Scientist: A tryptophan sits on a helix at the binding site of our target, a DUF1127 domain-containing protein from Marinobacter. Here is the target sequence: MRETNNFRGPYVKPDSVRFPVEPRVLMPAMPPLKLMAIFEFWGKVVARRHHFRRLFLPLLNESDDLLDDIGYRKEEILWALRLPLKVDALRALEACRKERMQRQKE

And here is the starting minibinder: DDDDEEKEEKIRMMMKLWDMVEEIMAKKLMKQIKKVLKEEDDDEEKIEKIENLFNGFMEIEDKLQKIFAELLKKN

This is the structural model for those sequences.
Amino acid sequence: MRETNNFRGPYVKPDSVRFPVEPRVLMPAMPPLKLMAIFEFWGKVVARRHHFRRLFLPLLNESDDLLDDIGYRKEEILWALRLPLKVDALRALEACRKERMQRQKE
Amino acid sequence: DDDDEEKEEKIRMMMKLWDMVEEIMAKKLMKQIKKVLKEEDDDEEKIEKIENLFNGFMEIEDKLQKIFAELLKKN
């Protein structure tokens, strides 16, 4: 049904490719705008997830005390690592973090 | 203590394995893209084929992420 992770994080909408509006009058020497948009989109998506992994995978080795100090939990990091590539994992994880920081006054 | 050291070693090994698999997948994808760009004359066919290559890459990536996350969770 859903992932086997017990934690349920907030939903973050997956990104989709946005094609630029092409002028009606085509310029024969122009690069293919749709192809450039595809490369730009996938480059962003891949780089974003790679950056997320480099930041957060090592935190799985850190103590729970350190993670609690900065507002993260290992179960949330593991949940975020499973998110589809088009979903911004950092944005999803920060939503979880912000919710907990609001509750820290309790 | 021994459990904590075992977890650290497992995570480090999973990170290395994940990086290796990602490198292999990226090299294969780039070779396939280069082949499409070189061999296709029609821009519309280039776009369609390259989109399909990225969609296939994404599907494999999504499965890989779930596999690694499950392995990290179990130990």

How do they fit together?

Colleague: The complexes are models, so every structure and binding outcome is computed rather than measured. That tryptophan, Trp42, forms a hydrophobic patch with the target's Ile38 and Phe39, against the binder's second helix. Farther along, both binder helices meet target Arg53, and the first reaches target Leu57 and Asn61.

Scientist: What does F54Q/Q65E do to the binder?

Colleague: It is predicted to diminish binding sharply, leaving no reliable placement on the target. Binder Phe54 originally covers the hydrophobic patch, while Gln65 hydrogen-bonds to target Arg49, Arg53 and the Leu83 backbone. Glutamine is a polar substitute for a ring, and glutamate cannot donate hydrogen bonds, so either edit could be responsible.

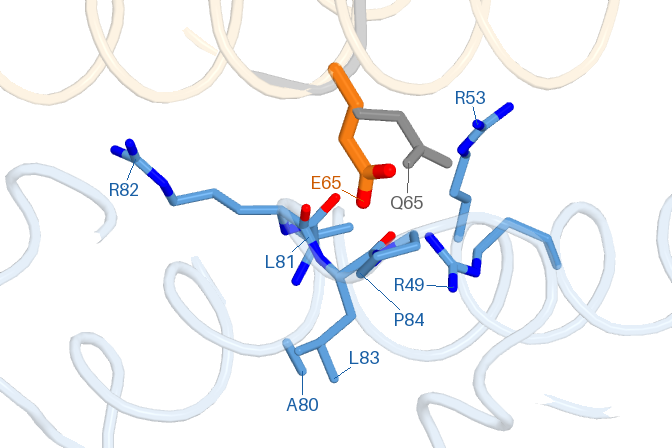
Q65E near target Arg49, Arg53 and Leu83, with the variant laid onto the earlier pose (old side chain gray, new orange, target residues blue). Each close-up shows one of several predicted models, with close polar atoms joined by dashes; a bond that most other predictions lack is treated as absent in the text.

Scientist: And F54Y/E61L?

Colleague: This design scores far below the starting one, and its position is also uncertain. Tyrosine adds a hydroxyl at the patch, and leucine cannot make binder Glu61's salt bridge to target Arg53. The pair doesn't separate those effects.

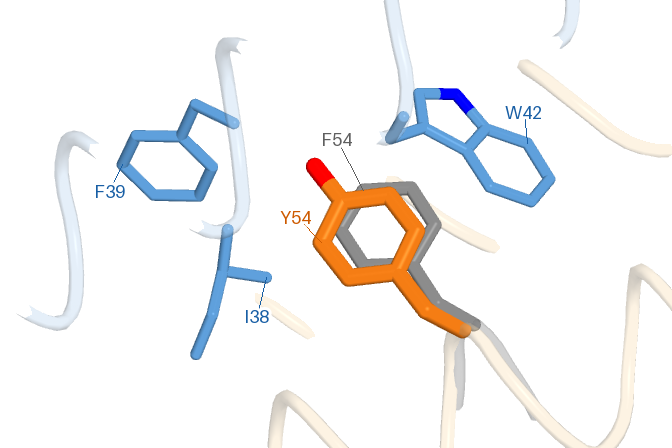
F54Y beside target Ile38, Phe39 and Trp42.

Scientist: What about A69V?

Colleague: The modelled interface improves, making this the running best. Binder Ala69 touches only target Arg82, whereas valine also reaches Leu78 and Leu81. Its branched side chain probably fills spare hydrophobic space, enough to outweigh binder Lys73 approaching the similarly charged Arg82.

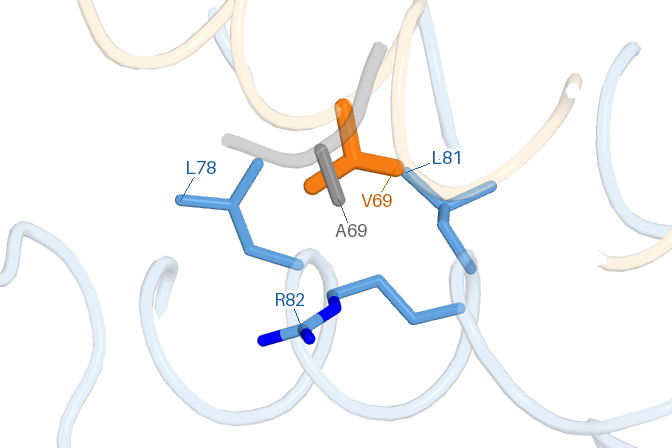
A69V with target Leu78, Leu81 and Arg82.

Scientist: With Val69 in place, how does E8D/M58A fare?

Colleague: It is predicted to boost binding, and both edits carry forward. Binder Glu8 only grazes target Asn61, but the shorter aspartate hydrogen-bonds to it. Ala58 keeps methionine's contact with target Trp42 and gives up Lys86, while binder Phe57 shifts from Trp42 to target Leu85. Less bulk may let the helix settle, though neither edit can take sole credit.

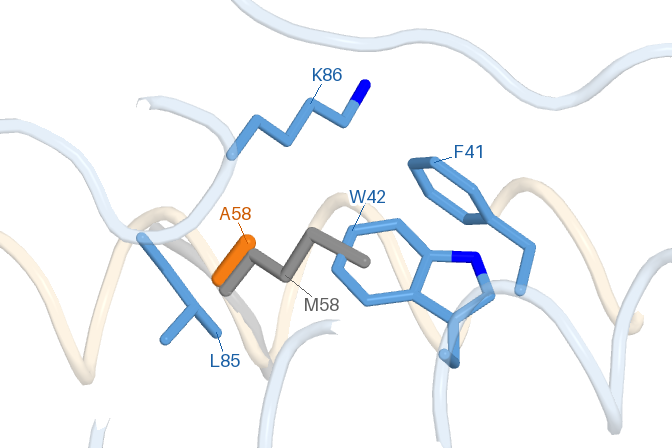
M58A among target Phe41, Trp42, Leu85 and Lys86.

Scientist: How about E44A/L72R?

Colleague: The predicted effect is strongly negative. Ala44 loses the salt bridge to target Lys34. Arg72 hydrogen-bonds to target Asn61 and the Leu60 backbone, but it replaces a leucine lying loosely among target Leu57, Leu60 and Leu78. A charge in those oily surroundings may cost more than the new bonds repay.

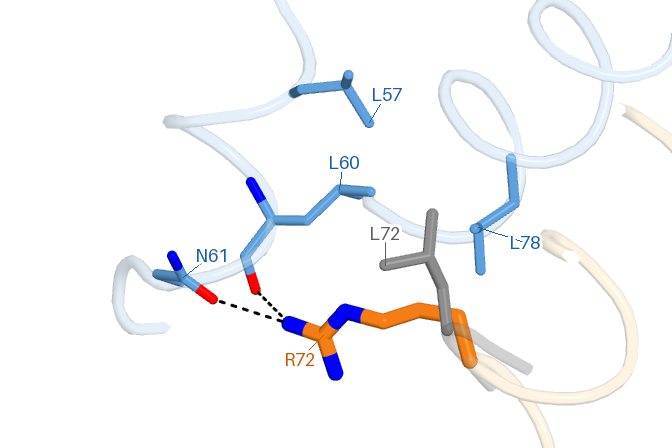
L72R near target Leu57, Leu60, Asn61 and Leu78.

Scientist: What happens with A58L/Q65M?

Colleague: The modelled interface deteriorates badly. Leu58 extends beyond target Trp42 to Leu85 and Lys86, while binder Phe57 loses Leu85. Met65 rests against target Arg53 without glutamine's hydrogen bonds to that residue and the Leu81 backbone. Crowding or lost polar pairing could explain it.

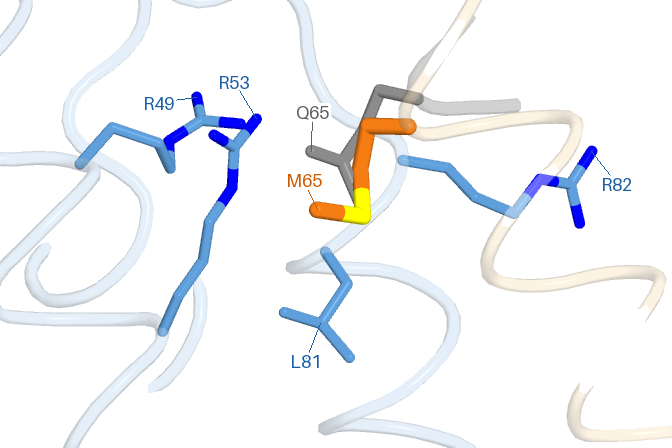
Q65M with target Arg49, Arg53, Leu81 and Arg82.

Scientist: And F54M/E61S?

Colleague: It scores level with the running best and isn't kept. Met54 loses target Ile38 but still covers Phe39 and Trp42, as a flexible hydrophobic chain can. Ser61 gives up the bridge to target Arg53 and only brushes Leu85. So neither the ring nor that bridge looks indispensable in this combination.

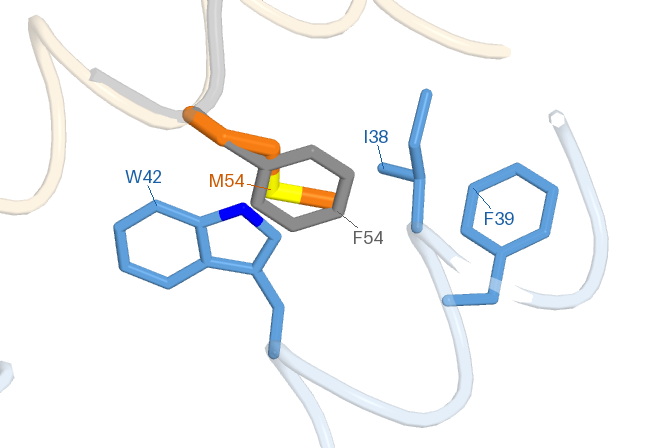
F54M against target Ile38, Phe39 and Trp42.

Scientist: What comes of W18E/D62F?

Colleague: A large predicted loss of binding. Binder Trp18 lies against target Arg53, which glutamate hardly reaches despite its opposite charge. Phe62 touches target Leu83 and Pro84 but cannot make aspartate's hydrogen bond to the Leu85 backbone. Either loss may matter.

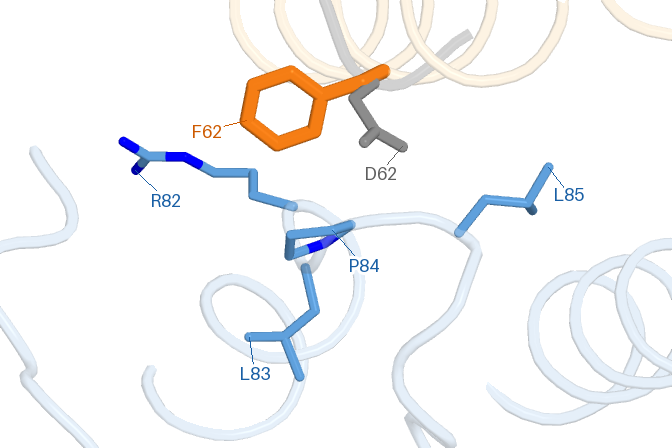
D62F beside target Arg82, Leu83, Pro84 and Leu85.

Scientist: Does D8M/E70W change anything?

Colleague: The predicted effect is neutral, so the running best stands. Met8 replaces the hydrogen bond to target Asn61 with simple contact. Binder Glu70 only skims target Arg82, and tryptophan finds no lasting partner there, so its large surface apparently goes unused.

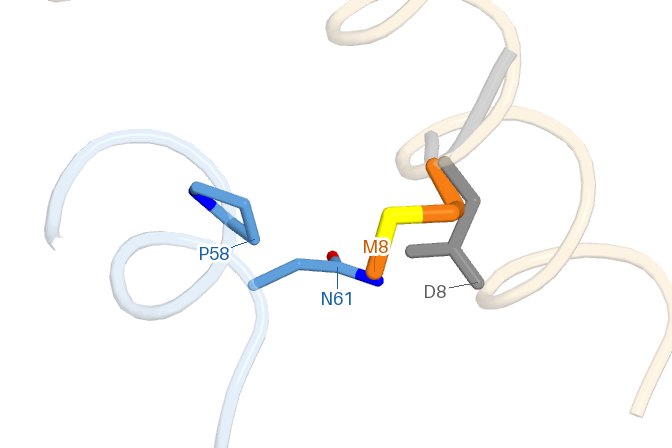
D8M near target Pro58 and Asn61.

Scientist: What about F54H alone?

Colleague: It scores far below the running best. Histidine keeps target Phe39 and Trp42 but loses Ile38. Methionine loses that contact too without a predicted penalty, so the likelier problem is histidine's polarity against a hydrophobic patch.

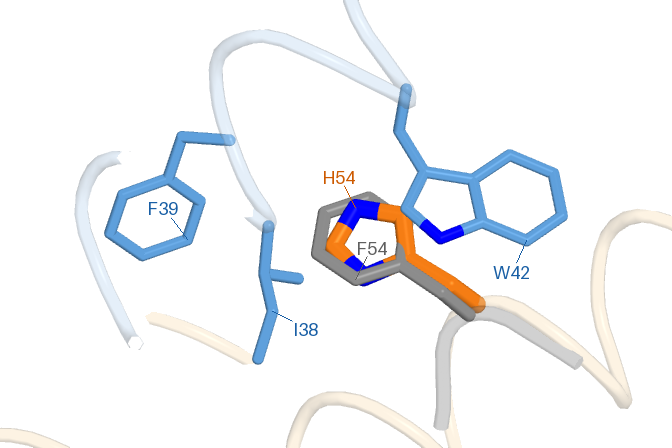
F54H facing target Ile38, Phe39 and Trp42.

Scientist: And E51F/F54L?

Colleague: The predicted effect is severely negative, and the model cannot settle on a binding arrangement. Both original binder residues touch target Ile38. Phe51 might crowd it, or branched Leu54 might fit the patch poorly, but there are no dependable contacts to decide from.

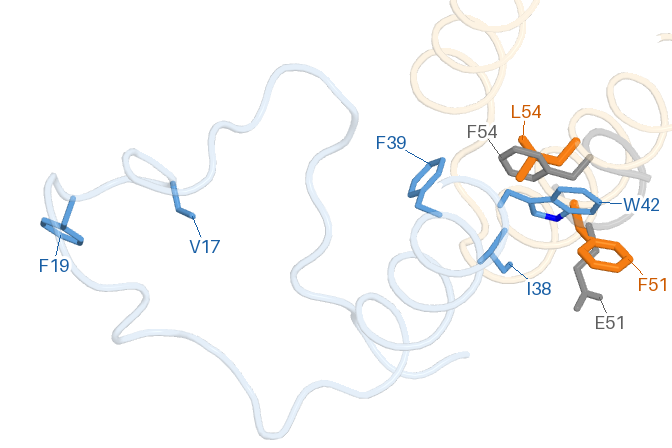
E51F/F54L with target Val17, Phe19, Ile38, Phe39 and Trp42.

Scientist: How does F54Y do by itself?

Colleague: It scores about even with the running best, which stays. Tyrosine covers target Ile38, Phe39 and Trp42 as phenylalanine does, so the hydroxyl seems tolerated. That casts suspicion on E61L in the earlier pair, although the background differs and serine at that position is accepted alongside Met54.

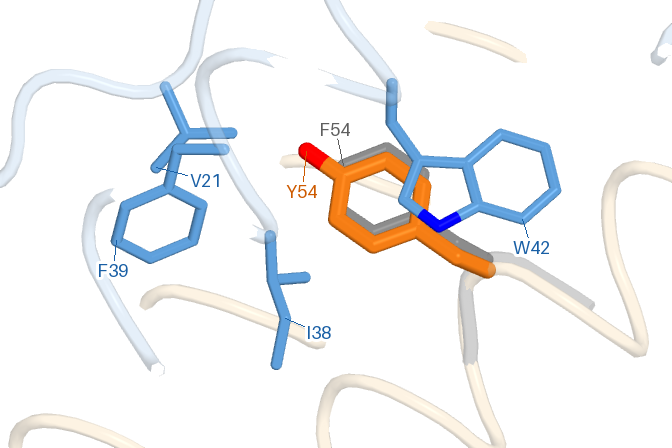
F54Y near target Val21, Ile38, Phe39 and Trp42, with the old binder laid onto the new pose.

Scientist: What does D8S do?

Colleague: Predicted binding holds steady, and Asp8 stays. Serine only grazes target Asn61, losing the hydrogen bond. Together with the methionine result, this suggests the bond contributes little, and that M58A may matter more in E8D/M58A.

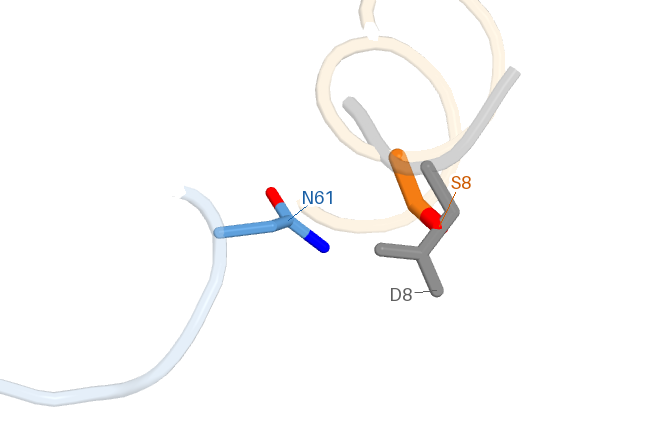
D8S beside target Asn61.

Scientist: And D62E?

Colleague: The modelled interface neither improves nor deteriorates, so Asp62 remains. Glutamate preserves the contact with target Pro84 and the hydrogen bond to the Leu85 backbone. That loop appears to accept a carboxylate at either length.

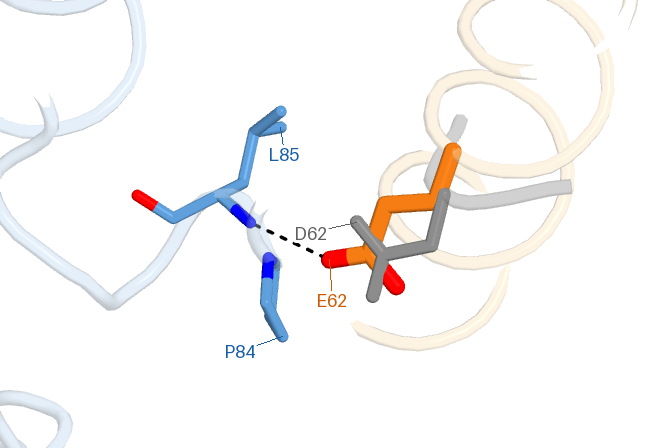
D62E at target Pro84 and Leu85.

Scientist: How does I50M/L72G compare?

Colleague: It scores below the running best. Met50 sits against target Leu35 and Phe39, where isoleucine only brushes Leu35 and Ile38. But Gly72 withdraws from the target's leucines, and glycine also tends to destabilize helices. That may outweigh the closer fit of Met50.

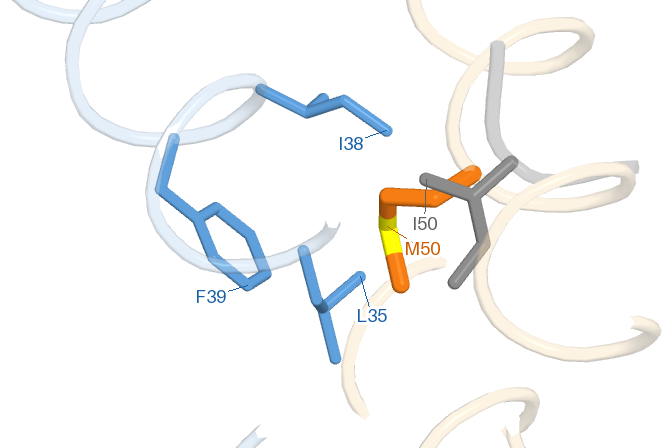
I50M with target Leu35, Ile38 and Phe39.

Scientist: What about E44Q?

Colleague: The predicted effect is negligible, and the edit isn't kept. The salt bridge to target Lys34 disappears with nothing replacing it. Since that bridge seems expendable, L72R becomes the likelier cause of the drop with E44A/L72R.

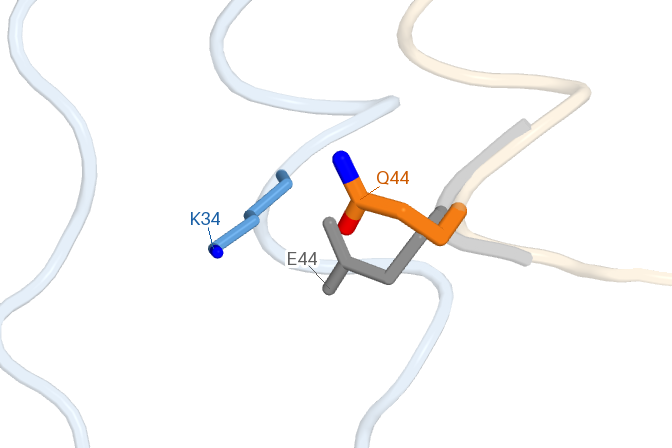
E44Q near target Lys34.

Scientist: And L72I?

Colleague: It scores on a par with the running best, so Leu72 stays. Isoleucine makes the same light contact with target Leu57, Leu60 and Leu78. Set against the arginine and glycine designs, this suggests hydrophobic bulk matters here more than exact shape.

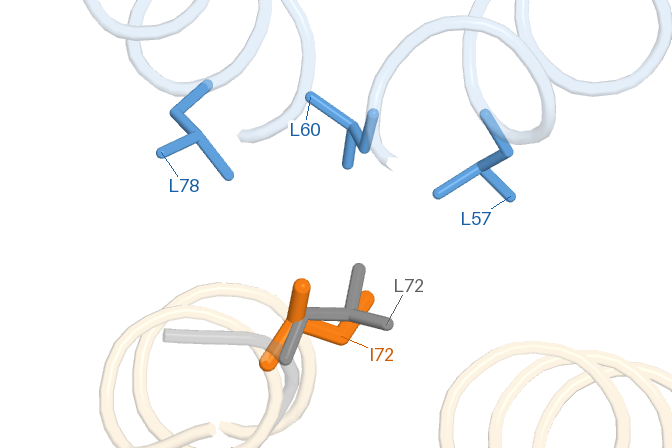
L72I among target Leu57, Leu60 and Leu78.

Scientist: What does E22D/L64I give?

Colleague: It is predicted to boost binding and becomes the running best. Asp22 keeps glutamate's salt bridge to target Arg53, and residue 64 has no persistent target contact before or after. Elsewhere, binder Asp19 gains a bridge to Arg53, Trp18 regains target Leu57, and Lys66 meets target Arg82, while Gln65 lets go of Arg53 and Leu81. The helices may sit slightly differently, but the contacts don't reveal which edit is responsible.

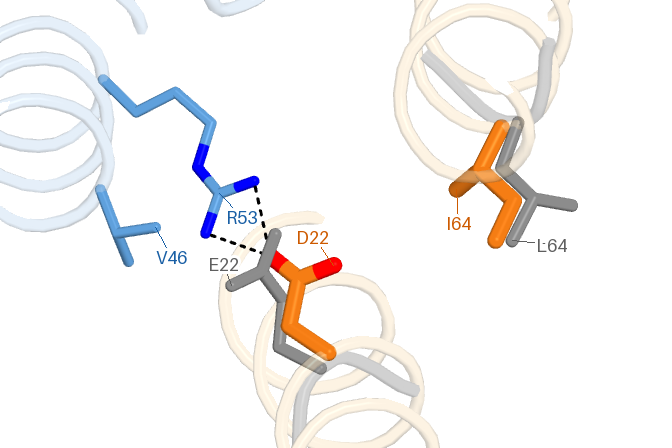
E22D/L64I with target Val46 and Arg53.

Scientist: Which design is best overall?

Colleague: That one, carrying E8D/E22D/M58A/L64I/A69V. It scores far above the start, with a confidently modelled interface. Its sequence is: DDDDEEKDEKIRMMMKLWDMVDEIMAKKLMKQIKKVLKEEDDDEEKIEKIENLFNGFAEIEDKIQKIFVELLKKN

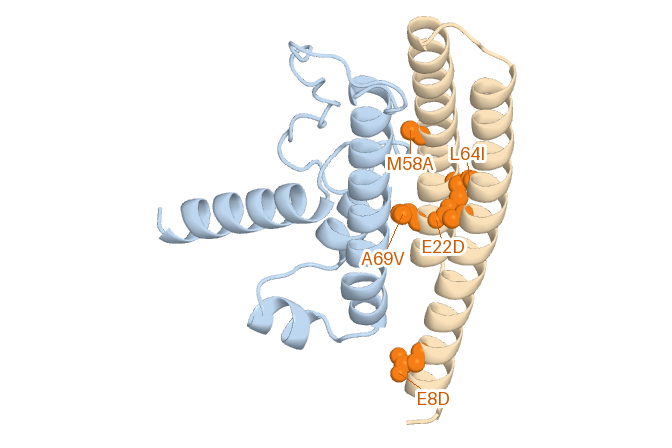
The final complex, with the target pale blue, the binder pale orange and side chains that differ from the start as orange spheres.

Scientist: So what does this target want from a binder?

Colleague: The predictions favor hydrophobic side chains at both ends of the interface, with polar partners between. At binder position 54, phenylalanine, tyrosine or perhaps methionine suits the target's Trp42 patch, with a small alanine nearby at 58. At the other end, valine at 69 and leucine or isoleucine at 72 suit the target's leucines.

In between, the best model surrounds target Arg53 with binder Trp18 and acids at 19, 22 and 61. It also has binder Gln65 hydrogen-bonding to target Arg49 and the Leu83 backbone, and an acid at 62 meeting the Leu85 backbone. Binder positions 8, 44 and 70 look more forgiving.

The clearest thing to avoid is histidine at 54. On evidence from paired edits, the predictions also disfavor glutamine at 54, arginine or glycine at 72, leucine at 61, and giving up Trp18, Gln65 or the acid at 62.